# An antibody Fv against a DUF86 domain-containing protein

A helical protein surface that mixes leucines and aromatic rings with charged side chains poses a double problem: a binder must cover the hydrophobic groups while leaving the polar ones with partners or water. The target here is such a surface, on a DUF86 domain-containing protein from Microbacteriaceae. All structures and binding effects are computed, not measured, and may be mistaken.

Target sequence: MISSPDRAERWLADLDAALTASAELVSRGREAFDGDPALPLAFEALANRVGDLSKRLVAYDGQRFHEVEFSLAAKNRDFVVHHYDRLDRETLWQTVTRSFPLLHSLVQRHRVAP

Starting Fv: VH: QVQLQESGPGLVKPSETLSLTCTVSGGSISSDGISWGWIRQPPGKGLEWIGSITYYGATQYNPSLKSRVTISVDTSKNQFSLKMNSMTAADTAVYYCARIVLEFNKGILVIDSDYFDYWGQGTLVTVSS VL: QSALTQPPSVSGAPGQRVAISCTGSSANIGGGLSVHWYQQLPRTAPKLLIYGNSKRPSGVPDRFSGSQSGTSASLVITGLQPEDEADYFCQSYDSRLLAFVFGTGTKVTVL

In silico complex, binder last:
Amino acid sequence: MISSPDRAERWLADLDAALTASAELVSRGREAFDGDPALPLAFEALANRVGDLSKRLVAYDGQRFHEVEFSLAAKNRDFVVHHYDRLDRETLWQTVTRSFPLLHSLVQRHRVAP
Amino acid sequence: QVQLQESGPGLVKPSETLSLTCTVSGGSISSDGISWGWIRQPPGKGLEWIGSITYYGATQYNPSLKSRVTISVDTSKNQFSLKMNSMTAADTAVYYCARIVLEFNKGILVIDSDYFDYWGQGTLVTVSS
Amino acid sequence: QSALTQPPSVSGAPGQRVAISCTGSSANIGGGLSVHWYQQLPRTAPKLLIYGNSKRPSGVPDRFSGSQSGTSASLVITGLQPEDEADYFCQSYDSRLLAFVFGTGTKVTVL
Repeated sequence: MISSPDRAERWLADLDAALTASAELVSRGREAFDGDPALPLAFEALANRVGDLSKRLVAYDGQRFHEVEFSLAAKNRDFVVHHYDRLDRETLWQTVTRSFPLLHSLVQRHRVAP
Repeated sequence: QVQLQESGPGLVKPSETLSLTCTVSGGSISSDGISWGWIRQPPGKGLEWIGSITYYGATQYNPSLKSRVTISVDTSKNQFSLKMNSMTAADTAVYYCARIVLEFNKGILVIDSDYFDYWGQGTLVTVSS
Repeated sequence: QSALTQPPSVSGAPGQRVAISCTGSSANIGGGLSVHWYQQLPRTAPKLLIYGNSKRPSGVPDRFSGSQSGTSASLVITGLQPEDEADYFCQSYDSRLLAFVFGTGTKVTVL
């Protein structure tokens, strides 16, 4: 029987999947983002999921997941959850096009060298 | 104090690959909130960002150049590098490496417009047959 | 077409005030992305002068100030001095181009 991976490995795998999905949607470009109302909603859902998983990683092992990108992503989750206003479209676009690739590289590094 | 120094050939033949290295001293390339970038300036003209890399390997490229640019990092040597394929006369420029400060906005994971706080002295690369 | 446009040159006598505009769009400055400024003395690398629209790094005199409004930014030099004769570039990020963009550059001449 293959032993179960630890919680951090499962959350890293889920985070990689969410960031991969985000990158695929980003590749459709800014015009698609502006013209398809489904894309901002999908990105918000992905940002919430990325933030939630990042919060779990930091809470689980803050020494291991010490990079500022993890703790800042966790704060994005808290910001979205506690605001009655949605993230504005420009903030969302900058998050998924600029911030998520940084976090994605970190996630991949942590999966290779835990 | 952090210092950056470009190294590599000053002359490249058309269609060949440019290869430059930037050596970081007075500080670690493995720094949080920092990215390492390449910028070029044709003689008498303005500045063009080529791309950047973090110590953990996250790359960002100017989309106008992305198809022929590769940036890599070697943390054990405190260096990062640029390769640019298919060089033409239009690529003749001074090439700078620089340290980029990632400006996280509002205490959340949202990047502002990052800025270049330390620059190398630059190296002229001429593309000529 | 440049994403950030600057006047090609401005001039002033010693002690005077000069202003350099940086005109962008909703894809960069108008989208809330900060503007930074660099001074480039002849045959030298650019040096950071202003960041985050208006902040000065240590060692930059307070006669240099920056501001942002709408889709544009401005660098102001008061008490102009001969050593201020240089090229000045604004810089931001363009969210449509997905690139850092530099302004067209302004040569400041001290008369």

HC and LC mark the antibody's heavy and light chains, each numbered sequentially. The parent sequence is the best design so far.

Mutant 1. The HC L102T + LC S95K variant looks like a far worse binder than the parent sequence in the prediction. HC L102 in CDR-H3 only grazes target L102, while LC S95 in CDR-L3 hydrogen-bonds to target E90. Lysine could in principle pair with that glutamate, but the mutant has no reliable pose, so its contacts are unknown.

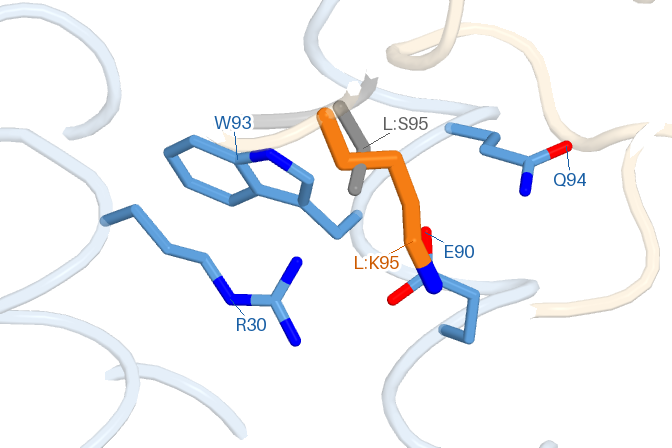
LC S95K overlaid on the parent pose near target R30, E90, W93 and Q94, with the old side chain gray, the new one orange and target residues blue. In every panel, a dashed line is a polar contact in that particular model; a bond that most other predictions lack is treated as absent in the text.

Mutant 2. If HC Y55R + LC S95V is engineered into this binder, the target is expected to find it a far looser partner. HC Y55 in CDR-H2 lies against target R109. Arginine would bring like charges together, and valine cannot make the serine's bond to target E90. With the pose uncertain, both explanations are conjecture.

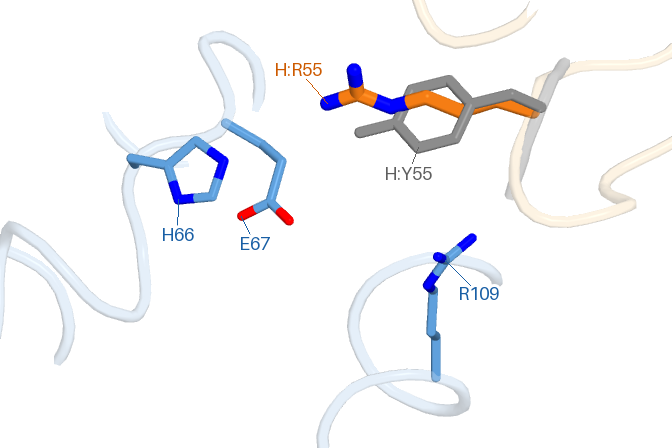
HC Y55R overlaid on the parent pose near target H66, E67 and R109.

Mutant 3. For predicted binding, HC Y55L + LC F100W is strongly detrimental. Leucine removes the ring beside target R109, and tryptophan enlarges a CDR-L3 residue that scarcely reaches target R98. No dependable complex emerges to show which matters.

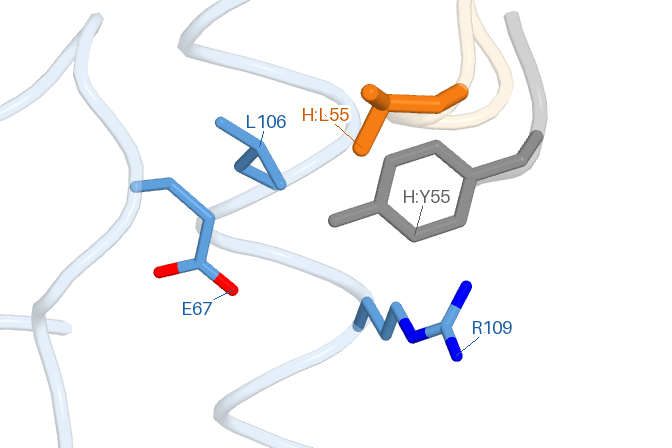
HC Y55L overlaid on the parent pose near target E67, L106 and R109.

Mutant 4. Against the parent sequence, HC Y55I + HC A58V + LC L98F likely loses on binding, by a wide margin. HC A58 rests against target L102, and LC L98 just brushes target W93. Two β-branched side chains might fit CDR-H2 poorly, but the pose is too uncertain to tell.

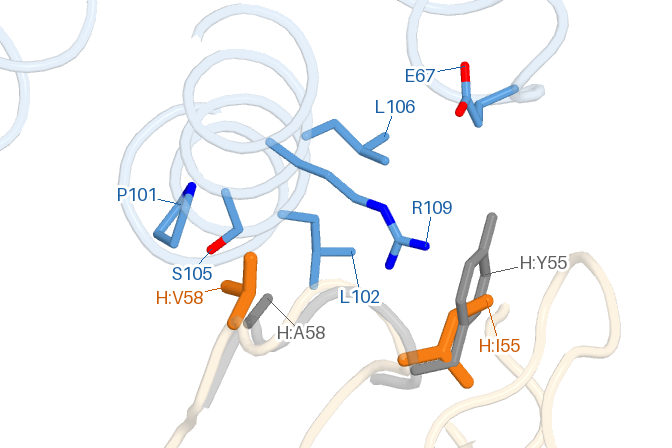
HC A58V and HC Y55I overlaid on the parent pose near target E67, L102, S105 and R109.

Mutant 5. Against the target, the HC I111V + LC S95E form is predicted to perform far worse than the parent sequence. Valine shortens a CDR-H3 side chain that meets target R98 and S99. Glutamate replaces the hydrogen-bond partner of target E90 with a like charge. Repulsion is plausible, though there is no trustworthy pose to confirm it.

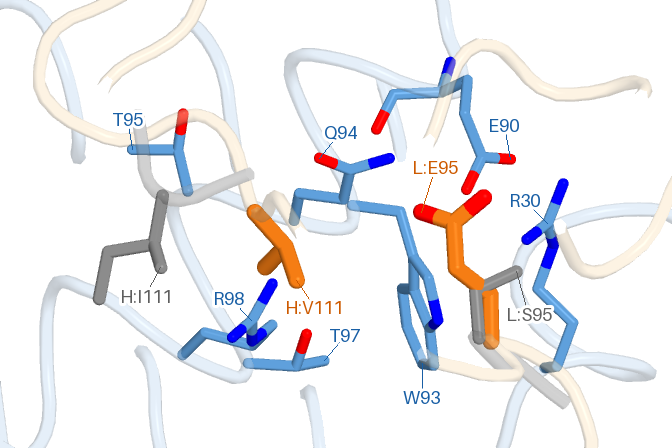
HC I111V and LC S95E overlaid on the parent pose near target E90, W93, Q94 and R98.

Mutant 6. The modelled HC Y56D + HC L109I + HC D112G variant looks like a much poorer binder than the parent sequence. HC Y56 hydrogen-bonds to target E69 and covers target L102, S105, L106 and R109. HC L109 sits among target E69, L72, A73 and S99, and HC D112 makes a backbone hydrogen bond with target R98. Aspartate seems ill suited to a leucine patch beside a glutamate, but no credible pose is available.

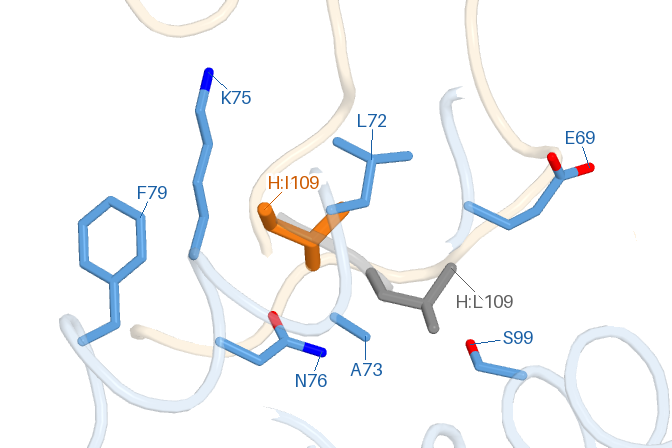
HC L109I with target E69, L72, A73, N76 and S99.

Mutant 7. With HC I108L + LC G31A engineered in, the target is expected to find the binder a tighter partner. In CDR-H3, leucine keeps the isoleucine's contacts with target N76 and F79 but leaves K75. In CDR-L1, alanine reaches target E90, where glycine had no steady contact. Either the new leucine shape or the added methyl may help. Both mutations enter the parent sequence.

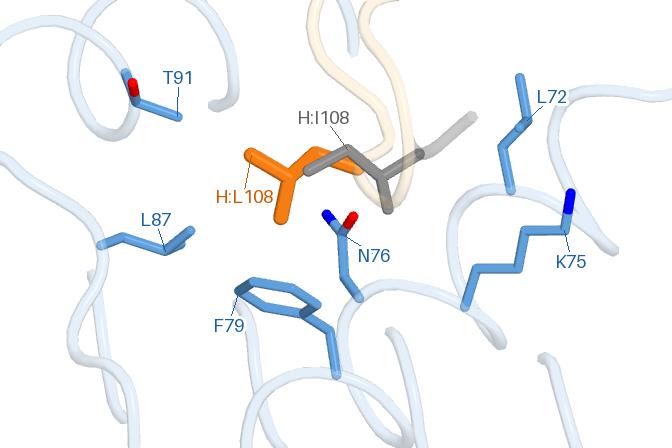
HC I108L with target K75, N76 and F79.

Mutant 8. For predicted binding, HC L109F + LC A31G + LC L33N is beneficial. Phenylalanine keeps the leucine's contacts and also packs against target N76, T95 and L103, suggesting that the ring fills this site more completely. The restored LC G31 and the new LC N33 only skim target E90 and Q94, while HC I111 and HC D112 lose their backbone hydrogen bonds with target R98. The ring is the likeliest source of the gain, although it is not tested alone. All three mutations are carried forward.

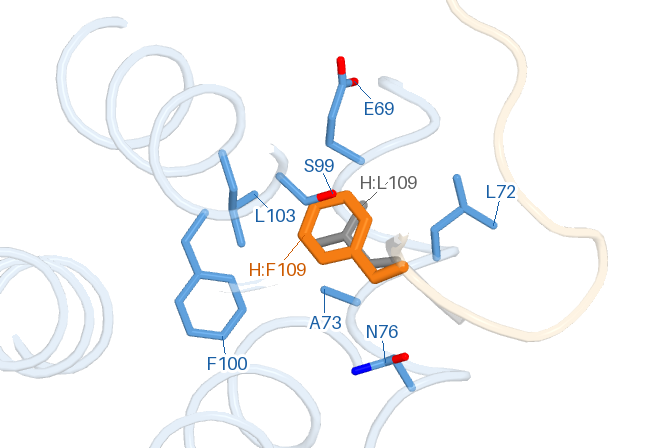
HC L109F with target L72, A73, N76, S99, F100 and L103.

Mutant 9. Against the parent sequence, HC Y55N + LC S95T likely loses heavily on binding. Asparagine trades packing on target R109 for a hydrogen bond involving the backbone. Threonine keeps the serine's backbone bond with target W93 but loses target E90 and Q94. A hydroxyl alone seems insufficient at LC 95, perhaps because the extra methyl changes its orientation.

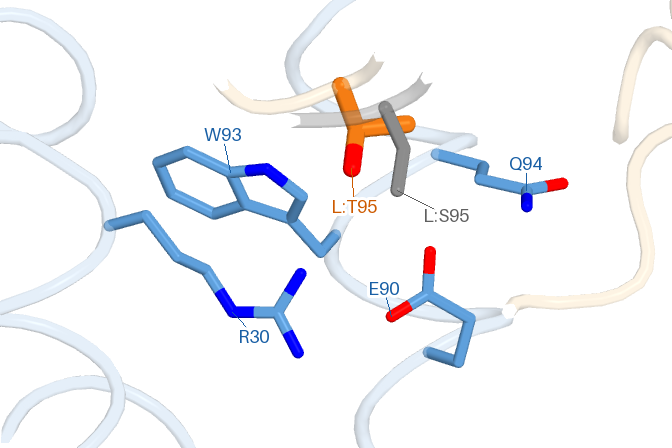
LC S95T with target R30, E90, W93 and Q94.

Mutant 10. The HC Y56W + HC F109Y form is predicted to perform far worse against the target than the parent sequence. Tryptophan gives up the hydrogen bond to target E69 and the contact with target L102. Tyrosine at HC 109 loses packing on target N76, T95 and F100, possibly because its hydroxyl is hard to accommodate in this largely nonpolar site.

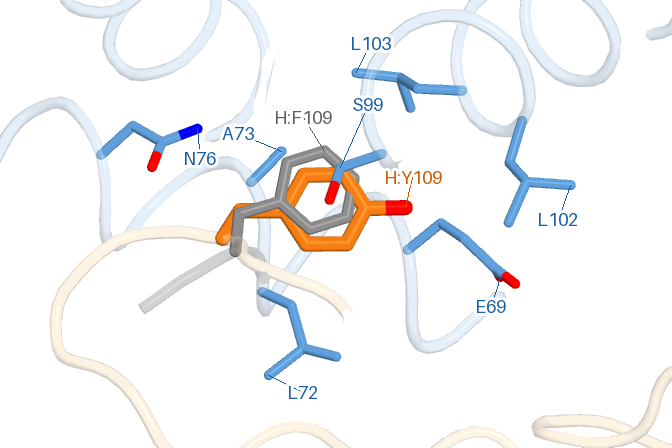
HC F109Y with target L72, A73, N76, S99 and L103.

Mutant 11. The HC G33L + LC R96Y variant looks like a better binder than the parent sequence in the prediction. Neither original residue holds a steady target contact. Leucine in CDR-H1 now covers target V68 and L72, while tyrosine in CDR-L3 lies against target R30 and hydrogen-bonds to it and to target D34. LC S95 also gains a bond to target R30, and LC N33 to target Q94, though HC Y55 slips off target R109. The gain probably reflects a broader interface, and both mutations are kept.

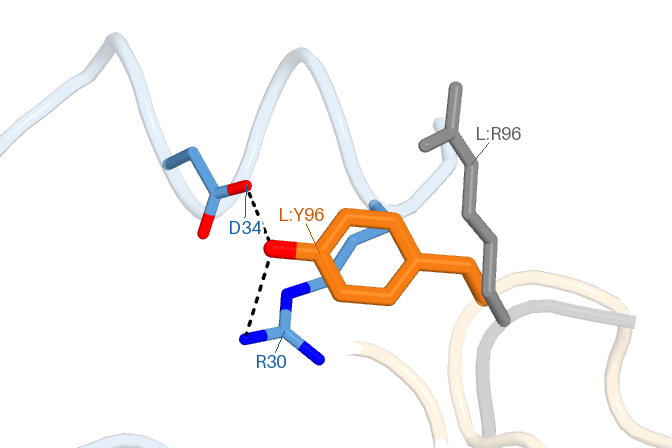
LC R96Y with target R30 and D34.

Mutant 12. If HC L33Y + HC F104Y + HC I111V is engineered in, the target is expected to find the binder an essentially unchanged partner. HC Y33 holds target V68 but not L72, HC Y104 meets target L72 as phenylalanine did, and valine nearly loses target R98. These positions seem tolerant, unless opposing effects cancel. That also points to LC S95E as the likelier liability in mutant 5. The parent sequence stays.

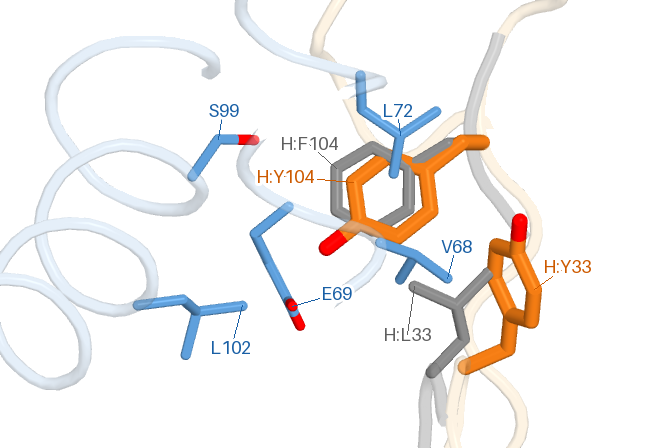
HC L33Y and HC F104Y with target V68, E69 and L72.

Mutant 13. For predicted binding, HC Y55G + HC A58P + HC L108I is highly detrimental. Glycine removes a tyrosine that now only grazes the target, and isoleucine meets target F79 as leucine did. Proline, which has no amide hydrogen, loses the alanine's backbone bond with target S105 as well as its contact with target L102. HC Y56 also lets go of target E69, so CDR-H2 may be reshaped.

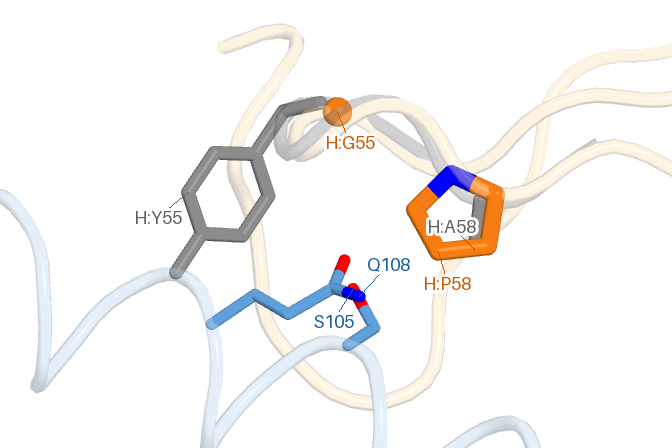
HC A58P and HC Y55G near target S105 and Q108, with the parent overlaid on the mutant's pose.

Mutant 14. Against the parent sequence, HC Y56F + HC A58D + LC S95Y likely loses badly on binding. Phenylalanine keeps most of the tyrosine's packing but cannot hydrogen-bond to target E69. Aspartate puts a charge beside target L102, and both HC positions lose backbone bonds with target S105. LC Y95 reaches target R98 but forfeits the bonds to target R30 and E90. The lost polar contacts plausibly add up, and the parent sequence stays.

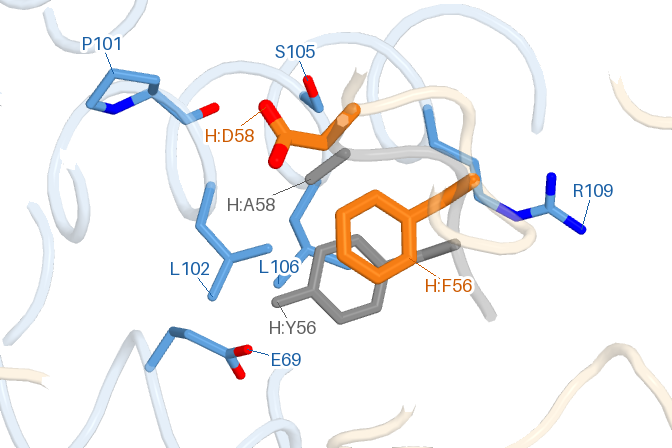
HC Y56F and HC A58D with target E69, L102, S105, L106 and R109.

The best design is mutant 11, which carries HC G33L + HC I108L + HC L109F + LC L33N + LC R96Y. Its interface is modelled with confidence, and it is predicted to bind far better than the starting Fv.

Final Fv: VH: QVQLQESGPGLVKPSETLSLTCTVSGGSISSDLISWGWIRQPPGKGLEWIGSITYYGATQYNPSLKSRVTISVDTSKNQFSLKMNSMTAADTAVYYCARIVLEFNKGLFVIDSDYFDYWGQGTLVTVSS VL: QSALTQPPSVSGAPGQRVAISCTGSSANIGGGNSVHWYQQLPRTAPKLLIYGNSKRPSGVPDRFSGSQSGTSASLVITGLQPEDEADYFCQSYDSYLLAFVFGTGTKVTVL

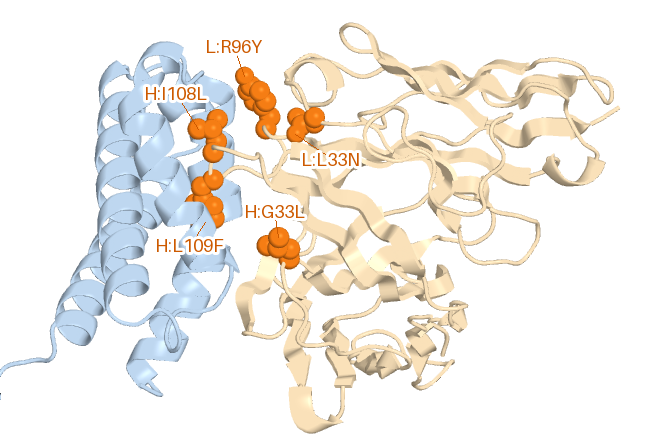
The final complex, with the target pale blue, the binder pale orange and side chains that differ from the start as orange spheres.

The predictions favor hydrophobic CDR-H3 contacts: phenylalanine at HC 109 among target L72, A73, F100 and L103, and leucine at HC 108 against target F79. Leucine at HC 33 extends the cover to target V68. Tyrosine at HC 56 serves both target E69 and the neighboring leucines, with a small alanine at HC 58. The polar surface is met by serine at LC 95 for target R30 and E90, tyrosine at LC 96 for target R30 and D34, asparagine at LC 33 for target Q94, and the HC D114 salt bridge to target R98.

The predictions disfavor anything larger than serine at LC 95, isoleucine or tyrosine at HC 109, and the tested replacements of HC Y55, Y56 and A58, though the sparse contacts of HC Y55 do not explain its apparent importance. Because every mutant combines mutations, each preference at a single position remains an inference.